# Side-chain recognition at a Cupriavidus surface antigen domain

The target was a surface antigen domain-containing protein from Cupriavidus.

Target sequence: MRQIRSRHARVALLVLVMATAPAHAYFDYFLNGTVIGTLRKDEVPQYIHLYKDALANVPDGGTVPVQFPAVDRRPAITGTLTLERSRMEQGHKCRRVRSDLAQAGRKERWAGWFCQTPDGDWKRQTAKR

Starting minibinder: EEEEEEELFEEFEKMRPLFGFFVNGDYEPFLEYIMKNGNKEEMRRVLKEFERIFREEFFEFEE

Modelled complex:
């Protein structure tokens, strides 16, 4: 009964009890409704880095390719990031970026405004309703 | 099993930066709470909610 009360040990114990083959496929299904959701854990920081580099360095009208090869049962992801336009808002640089992704015949477009934070990072600008 | 737990944890860790960058990082305390206190069914529900938000916030998804 060591560390059963610990949050990590508790979760690990529950997962071990549920060791069945269908559970693996169930989790994949949970996120298969979007192309971006099928990114692997190690691919997420690569995609975000590509996005942030594009925000910082690519001029308006420019594009950057997106490529993640097929791996295991995850089909390849391809596409582009497009820097559409820039403006200043409340003293911060903001840019609109569009992501066009394709995977196994499905397509997914993602667009939004991102504003530079005081520390030089980038955050999605959430529109007020 | 250990593989299933790792997948669930990895999905949360994967979704944190995606959610923070593409949607809103203000959910970080909530995500930390779920990882700390949530059971498997709560974690799955939160991951399903992430998928819904990505589809609705991105609004131009192709089916």
């Amino acid at each position: 009964m060591r560390q059963i009360r610990s949050r990590h040990a508790r979760v690990a114990l529950l997962v071990l009890v549920m060791a069945t083959a269908p559970a693996h496929a169930y989790f994949d299904y949970f996120l298969n409704g979007t192309v971006i959701g099928t990114l692997r854990k190690d691919e997420v920081p690569q995609y975000i880095h590509l996005y942030k580099d594009a925000l910082a360095n690519v001029p308006d009208g420019g594009t950057v390719p997106v490529q993640f090869p097929a791996v295991d049962r995850r089909p390849a992801i391809t596409g582009t990031l497009t820097l559409e336009r820039s403006r200043m808002e409340q003293g911060h640089k903001c840019r609109r970026v569009r992501s066009d992704l394709a995977q196994a015949g499905r397509k997914e477009r993602w667009a939004g405004w991102f504003c530079q934070t005081p520390d030089g990072d980038w955050k999605r600008q959430t529109a007020k309703r | 099993e250990e593989e299933e737990e790792e997948e669930l944890f990895e999905e949360f860790e994967k979704m944190r930066p995606l959610f923070g960058f593409f949607v809103n990082g203000d959910y970080e305390p909530f995500l930390e709470y779920i990882m700390k206190n949530g059971n498997k069914e709560e974690m799955r529900r939160v991951l399903k909610e992430f998928e819904r938000i990505f589809r609705e916030e991105f609004f131009e998804f192709e089916e």

Every structure and outcome here came from computational prediction, with nothing measured in the laboratory.

## The binder's helices

Round 1 changed the binder's glutamate 11 to methionine, lysine 14 to arginine and glutamate 62 to serine. Glu11 had rested on target Leu31, Lys14 had hydrogen-bonded to the backbone of target Gly37 and Leu39, and Glu62 had lacked a stable partner. Predicted affinity rose, and this variant became the current lead. In a shifted pose, Arg14 kept both backbone partners, Ser62 met target Glu108, and Met11 only grazed target Asn32. Removing a negative charge near Glu108 may have helped, but no single change could be credited.

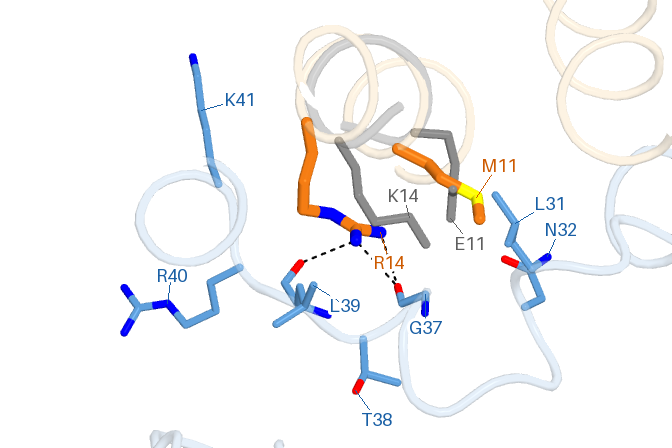
Lysine 14 to arginine and glutamate 11 to methionine near target Leu31, Asn32, Gly37 and Leu39, with old side chains gray, new ones orange and target residues blue. Here and below, any dashes link polar atoms that lie close in one sampled model; the text counts only contacts that most of the models share.

Round 2 combined phenylalanine 22 to asparagine, glutamate 42 to alanine and glutamate 51 to leucine. Phe22 had lain against target Tyr51 and Phe114, while Glu42 had no regular contact. Glu51 had touched target Tyr29, Phe30 and Leu31, hydrogen-bonding to the backbone of the latter two. The variant scored far below the current lead and could not be placed reliably on the target. Losing an aromatic contact, the hydrogen bonds or both could explain this.

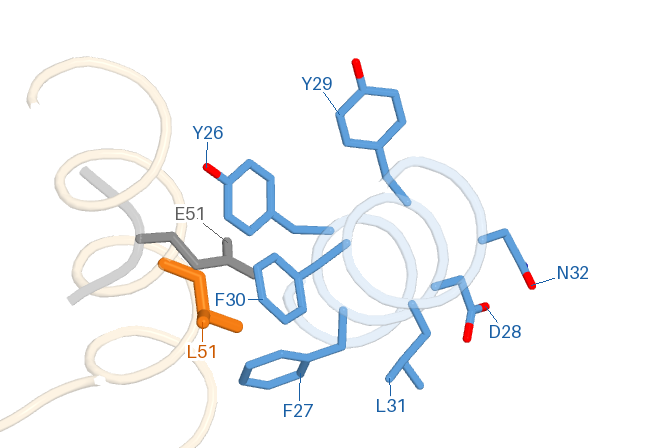
Glutamate 51 to leucine beside target Tyr29, Phe30 and Leu31.

## The strand and its approach

In round 3, glutamate 57, which formed a salt bridge with target Arg124, was changed to aspartate. Predicted affinity fell sharply, and no dependable pose emerged. Aspartate keeps the charge but is one carbon shorter and less favorable in a helix, so either reach or local structure may have suffered.

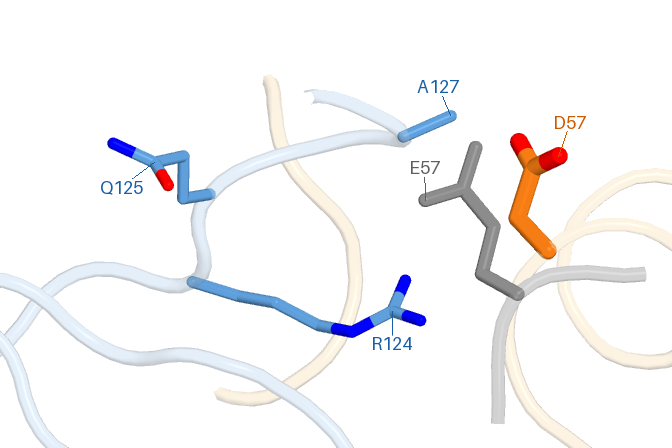
Glutamate 57 to aspartate near target Arg124.

Round 4 changed phenylalanine 61 to glutamate. This strand residue had leaned on target Arg109 and shared a backbone hydrogen bond with it. The change was predicted to destabilize the complex. Glu61 gained a salt bridge with Arg109, but the backbone bond disappeared and the pose moved. An exposed charge pair was apparently a poor exchange for a ring that supported strand pairing.

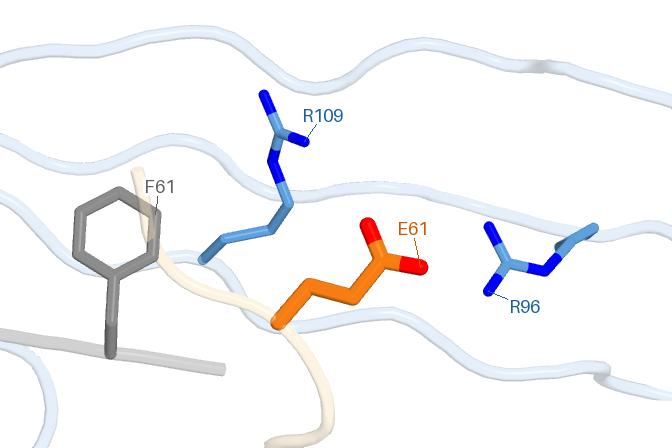
Phenylalanine 61 to glutamate beside target Arg96 and Arg109.

Round 5 brought together lysine 40 to alanine, glutamate 60 to arginine and glutamate 63 to serine. Lys40 had no lasting contact. Glu60 had formed a salt bridge with target Arg96 and paired with the backbone of target Arg109, while Glu63 paired with that of target Lys107. The combination was predicted to be severely damaging, leaving the binder's position uncertain. Repulsion between Arg60 and the target's arginines was a plausible cause, though it was not tested separately.

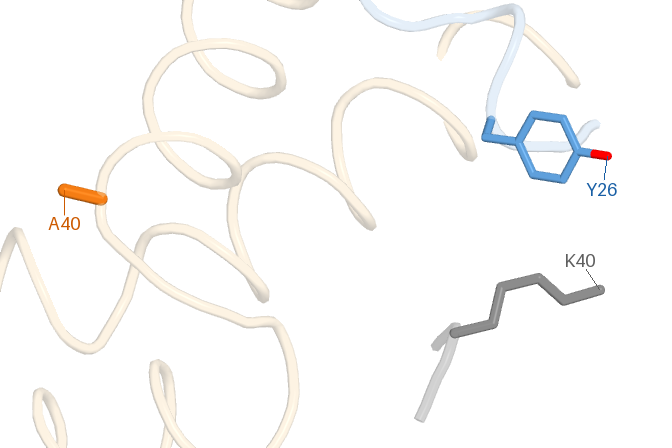
Lysine 40 to alanine, shown with target Tyr26.

## The loop and helix 1

Round 6 changed glycine 25, a loop residue with no consistent target contact, to aspartate. This was predicted to be advantageous, and the variant took over as the current lead. Asp25 formed a salt bridge with target Lys123, and binder Lys48 gained another with target Asp28. The new carboxylate probably helped by pairing a previously unused position with a nearby positive charge.

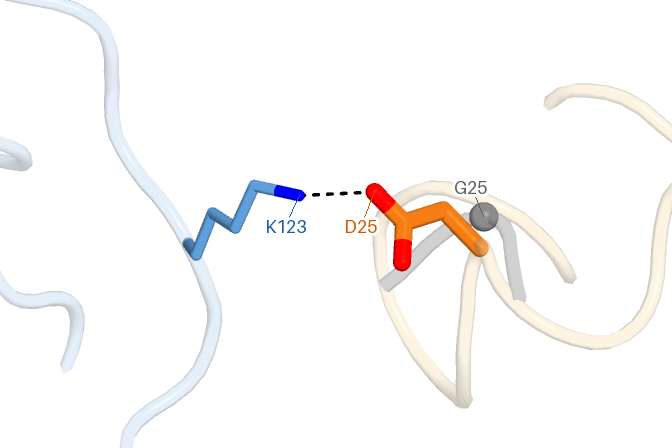
Glycine 25 to aspartate beside target Lys123.

In round 7, methionine 11 was changed to glutamine. It had only brushed target Tyr29 and Asn32. Predicted affinity stayed about level, and the current lead was retained. The pose shifted, bringing Gln11 and several other binder residues against target Phe30 while other contacts lapsed. This peripheral position seemed to accept either a polar or a nonpolar side chain.

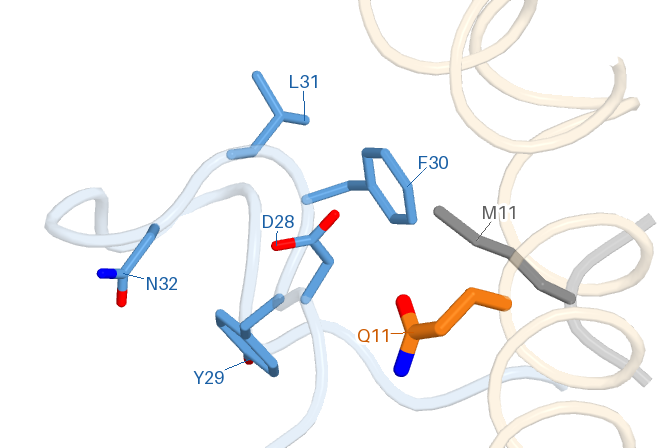
Methionine 11 to glutamine near target Tyr29, Phe30 and Asn32.

## Helix 3 and the aromatic contacts

Round 8 changed glutamate 51, the hydrogen-bond partner of the target's Phe30 and Leu31 backbone, to arginine. The variant scored far below the current lead. Arg51 touched only Phe30 and made neither bond, and binder Lys48 lost its salt bridge to target Asp28. A long, positive side chain that can donate hydrogen bonds but not accept them probably suited this stretch of backbone poorly.

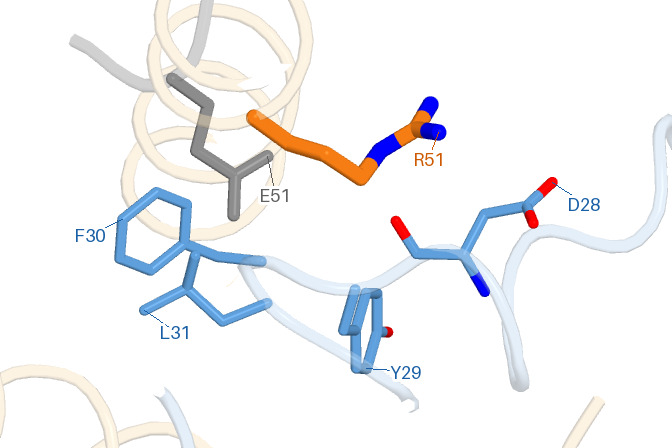
Glutamate 51 to arginine beside target Asp28, Tyr29, Phe30 and Leu31.

Round 9 joined phenylalanine 21 to leucine, glutamate 51 to serine and arginine 55 to lysine. Phe21 had nestled among target Ile48, Tyr51, Lys52 and Phe114. Glu51 had engaged target Tyr29 through Leu31, and Arg55 had rested on target Phe30. Predicted affinity fell. Leu21 no longer reached Lys52, Ser51 only skimmed the target, and Lys55 stayed on Phe30. Looser packing may have been responsible, but the three effects could not be separated.

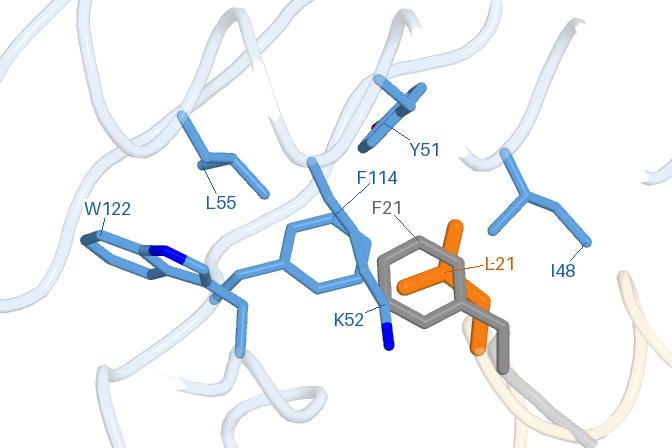
Phenylalanine 21 to leucine among target Ile48, Tyr51, Lys52 and Phe114.

Round 10 changed phenylalanine 58 to glutamine. Its ring had contacted target Trp110, Ala111, Gly112, Phe114 and Arg124, and its backbone had bonded to that of Ala111. The change was predicted to be damaging. In an altered pose, Gln58 touched only target Arg109 and Trp110, without the backbone bond. A flexible amide probably could not cover this largely nonpolar surface as a broad ring had.

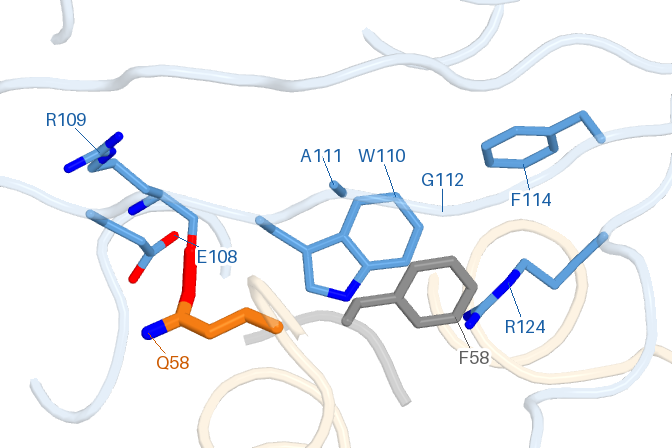
Phenylalanine 58 to glutamine near target Trp110, Ala111, Phe114 and Arg124.

Round 11 combined phenylalanine 21 to leucine, leucine 47 to glutamine and glutamate 51 to leucine. Phe21 had occupied the patch around target Ile48 and Tyr51, Leu47 had touched target Tyr29, and Glu51 had bonded to the backbone just beyond it. The set was predicted to destabilize the complex greatly. The pose moved, and although Leu21 kept all the old partners, Gln47 merely grazed target Phe27 and Leu51 retained only target Phe30. The contacts pointed toward helix 3, without establishing which change mattered.

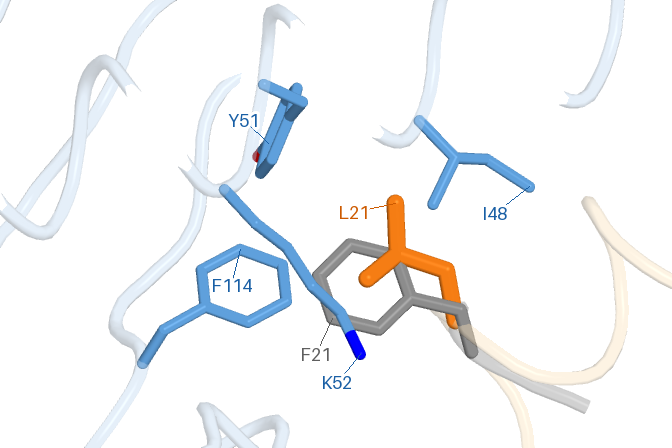
Phenylalanine 21 to leucine with target Ile48, Tyr51, Lys52 and Phe114.

Round 12 changed methionine 11 to glycine, phenylalanine 58 to leucine and serine 62 to glutamate. Met11 had made only glancing contacts, Phe58 had spanned the surface around target Trp110 and Phe114, and Ser62 had touched target Glu108. The variant scored below the current lead. In the shifted complex, Gly11 scarcely met target Phe30, Leu58 kept only Trp110, and Glu62 lay against target Arg109. The loss at position 58 echoed round 10 and suggested that hydrophobicity alone was insufficient, although the other changes may have contributed.

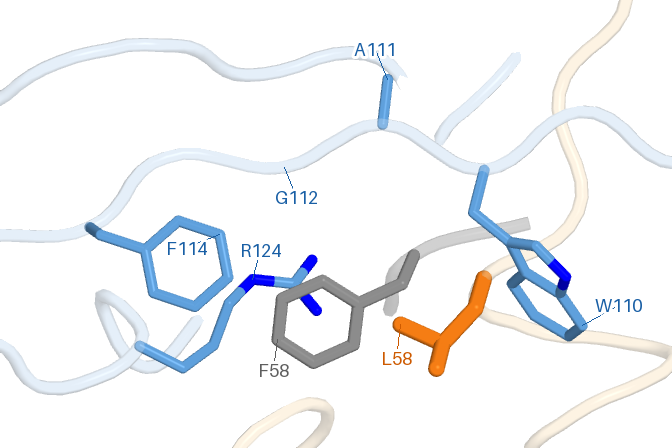
Phenylalanine 58 to leucine near target Trp110, Gly112 and Phe114.

In round 13, phenylalanine 22 was changed to leucine. It had pressed against target Tyr47, Tyr51 and Phe114, with a backbone hydrogen bond to target Arg124. Predicted affinity dropped. Leu22 preserved that bond and the Phe114 contact but lost both tyrosines, suggesting that it took the larger, flat ring to span this aromatic cluster.

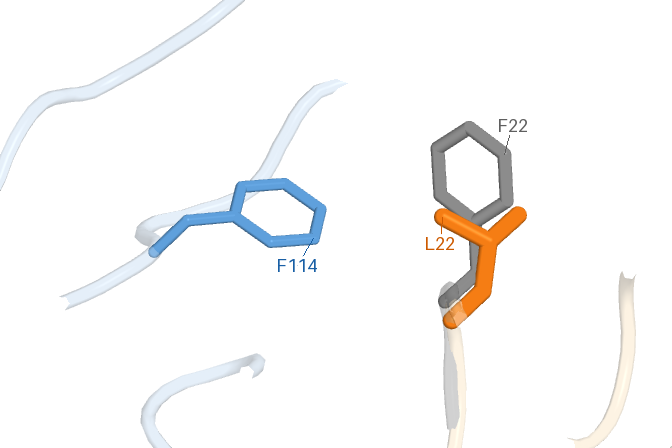
Phenylalanine 22 to leucine beside target Phe114.

Round 14 changed glutamate 51 to serine alone, replacing the side chain that lay along target Tyr29, Phe30 and Leu31. The change was predicted to stabilize the complex, and the variant became the current lead. Ser51 still touched Phe30 and hydrogen-bonded to the Leu31 backbone, while binder Met15 and Leu18 gained contact with Phe30. A small hydroxyl group may have made room for that ring while keeping a bond that arginine and leucine had not made. The decline in round 9 therefore probably arose from Leu21, Lys55 or the combination.

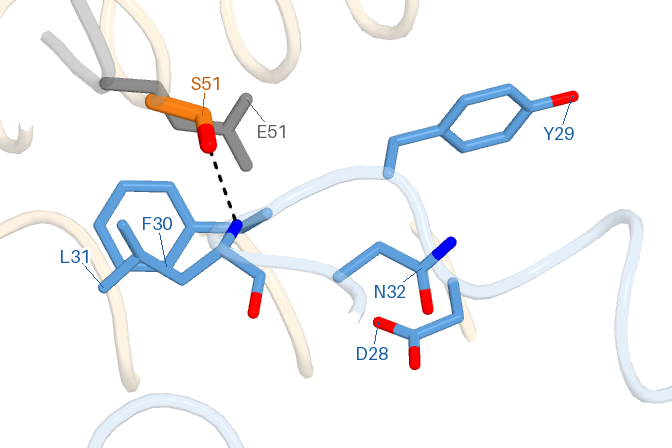
Glutamate 51 to serine beside target Tyr29, Phe30 and Leu31.

## The edges of the interface

Round 15 changed proline 17, which rested on target Val44, to glutamate. This was predicted to be tolerated, with no clear gain, so the current lead stood. Glu17 also touched Val44, while binder Glu13 lost its salt bridge with target Lys41 and binder Glu10 came against that lysine. The Val44 contact apparently did not depend on proline's ring.

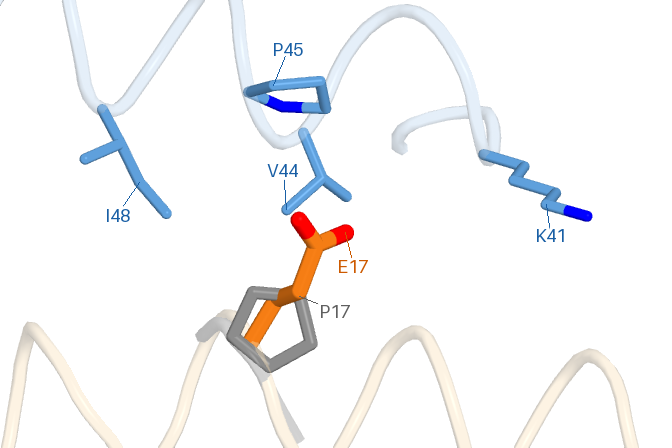
Proline 17 to glutamate near target Lys41 and Val44.

Round 16 combined glutamate 7 to glutamine, glutamate 13 to tyrosine and phenylalanine 61 to valine. Glu7 had no persistent partner, Glu13 had formed a salt bridge with target Lys41, and Phe61 had paired with target Arg109. Predicted affinity fell steeply, and the variant was set aside. Gln7 brushed target Pro22, Tyr13 touched Lys41 without the charge pairing, and Val61 lost regular contact with the target. Weakened strand pairing would fit round 4, but the missing salt bridge may also have counted.

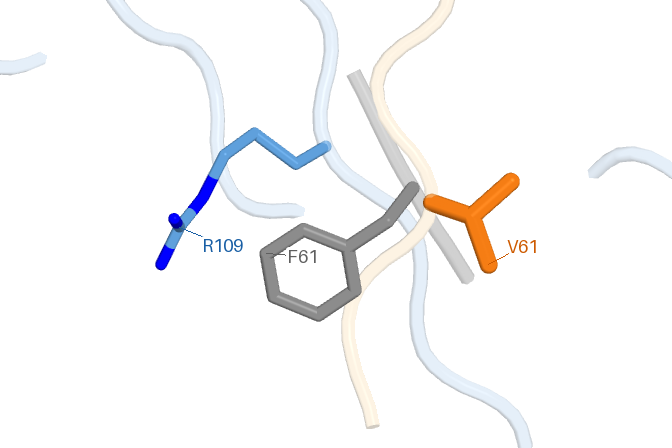
Phenylalanine 61 to valine beside target Arg109.

## The whole interface

The best design was the round 14 variant, carrying Met11, Arg14, Asp25, Ser51 and Ser62. It scored far above the starting binder, and its interface was predicted with confidence.

Final minibinder: EEEEEEELFEMFERMRPLFGFFVNDDYEPFLEYIMKNGNKEEMRRVLKEFSRIFREEFFEFSE

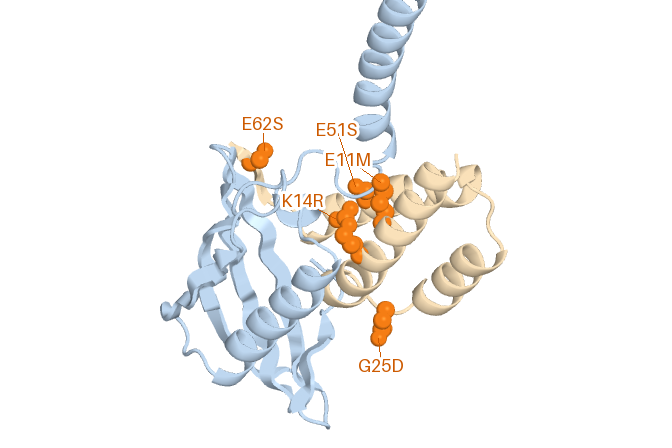
The final complex, with the target pale blue, the binder pale orange and side chains that differ from the start as orange spheres.

The predictions favored aromatic rings at the binder's core contacts: Phe22 against target Tyr47, Tyr51 and Phe114, and Phe58 against target Trp110 through Phe114. Phe21 beside target Ile48 also appeared worth keeping, though it was never changed alone. Along the strand, they favored Phe61 against target Arg109 and intact backbone pairing with target Arg109 and Lys107.

Acidic binder residues suited the target's basic patch, with Asp25 at Lys123, Glu57 near Arg124 and, less certainly, Glu60 at Arg96. Position 51 fared best as a small, polar serine beside target Phe30 and Leu31. Arg14 bonded to the backbone of target Gly37 and Leu39, although its own benefit was not isolated, and positions 11 and 17 tolerated the polar replacements tried alone. The predictions argued against shrinking the core aromatics, shortening Glu57, placing arginine at position 51, or trading strand pairing for a salt bridge.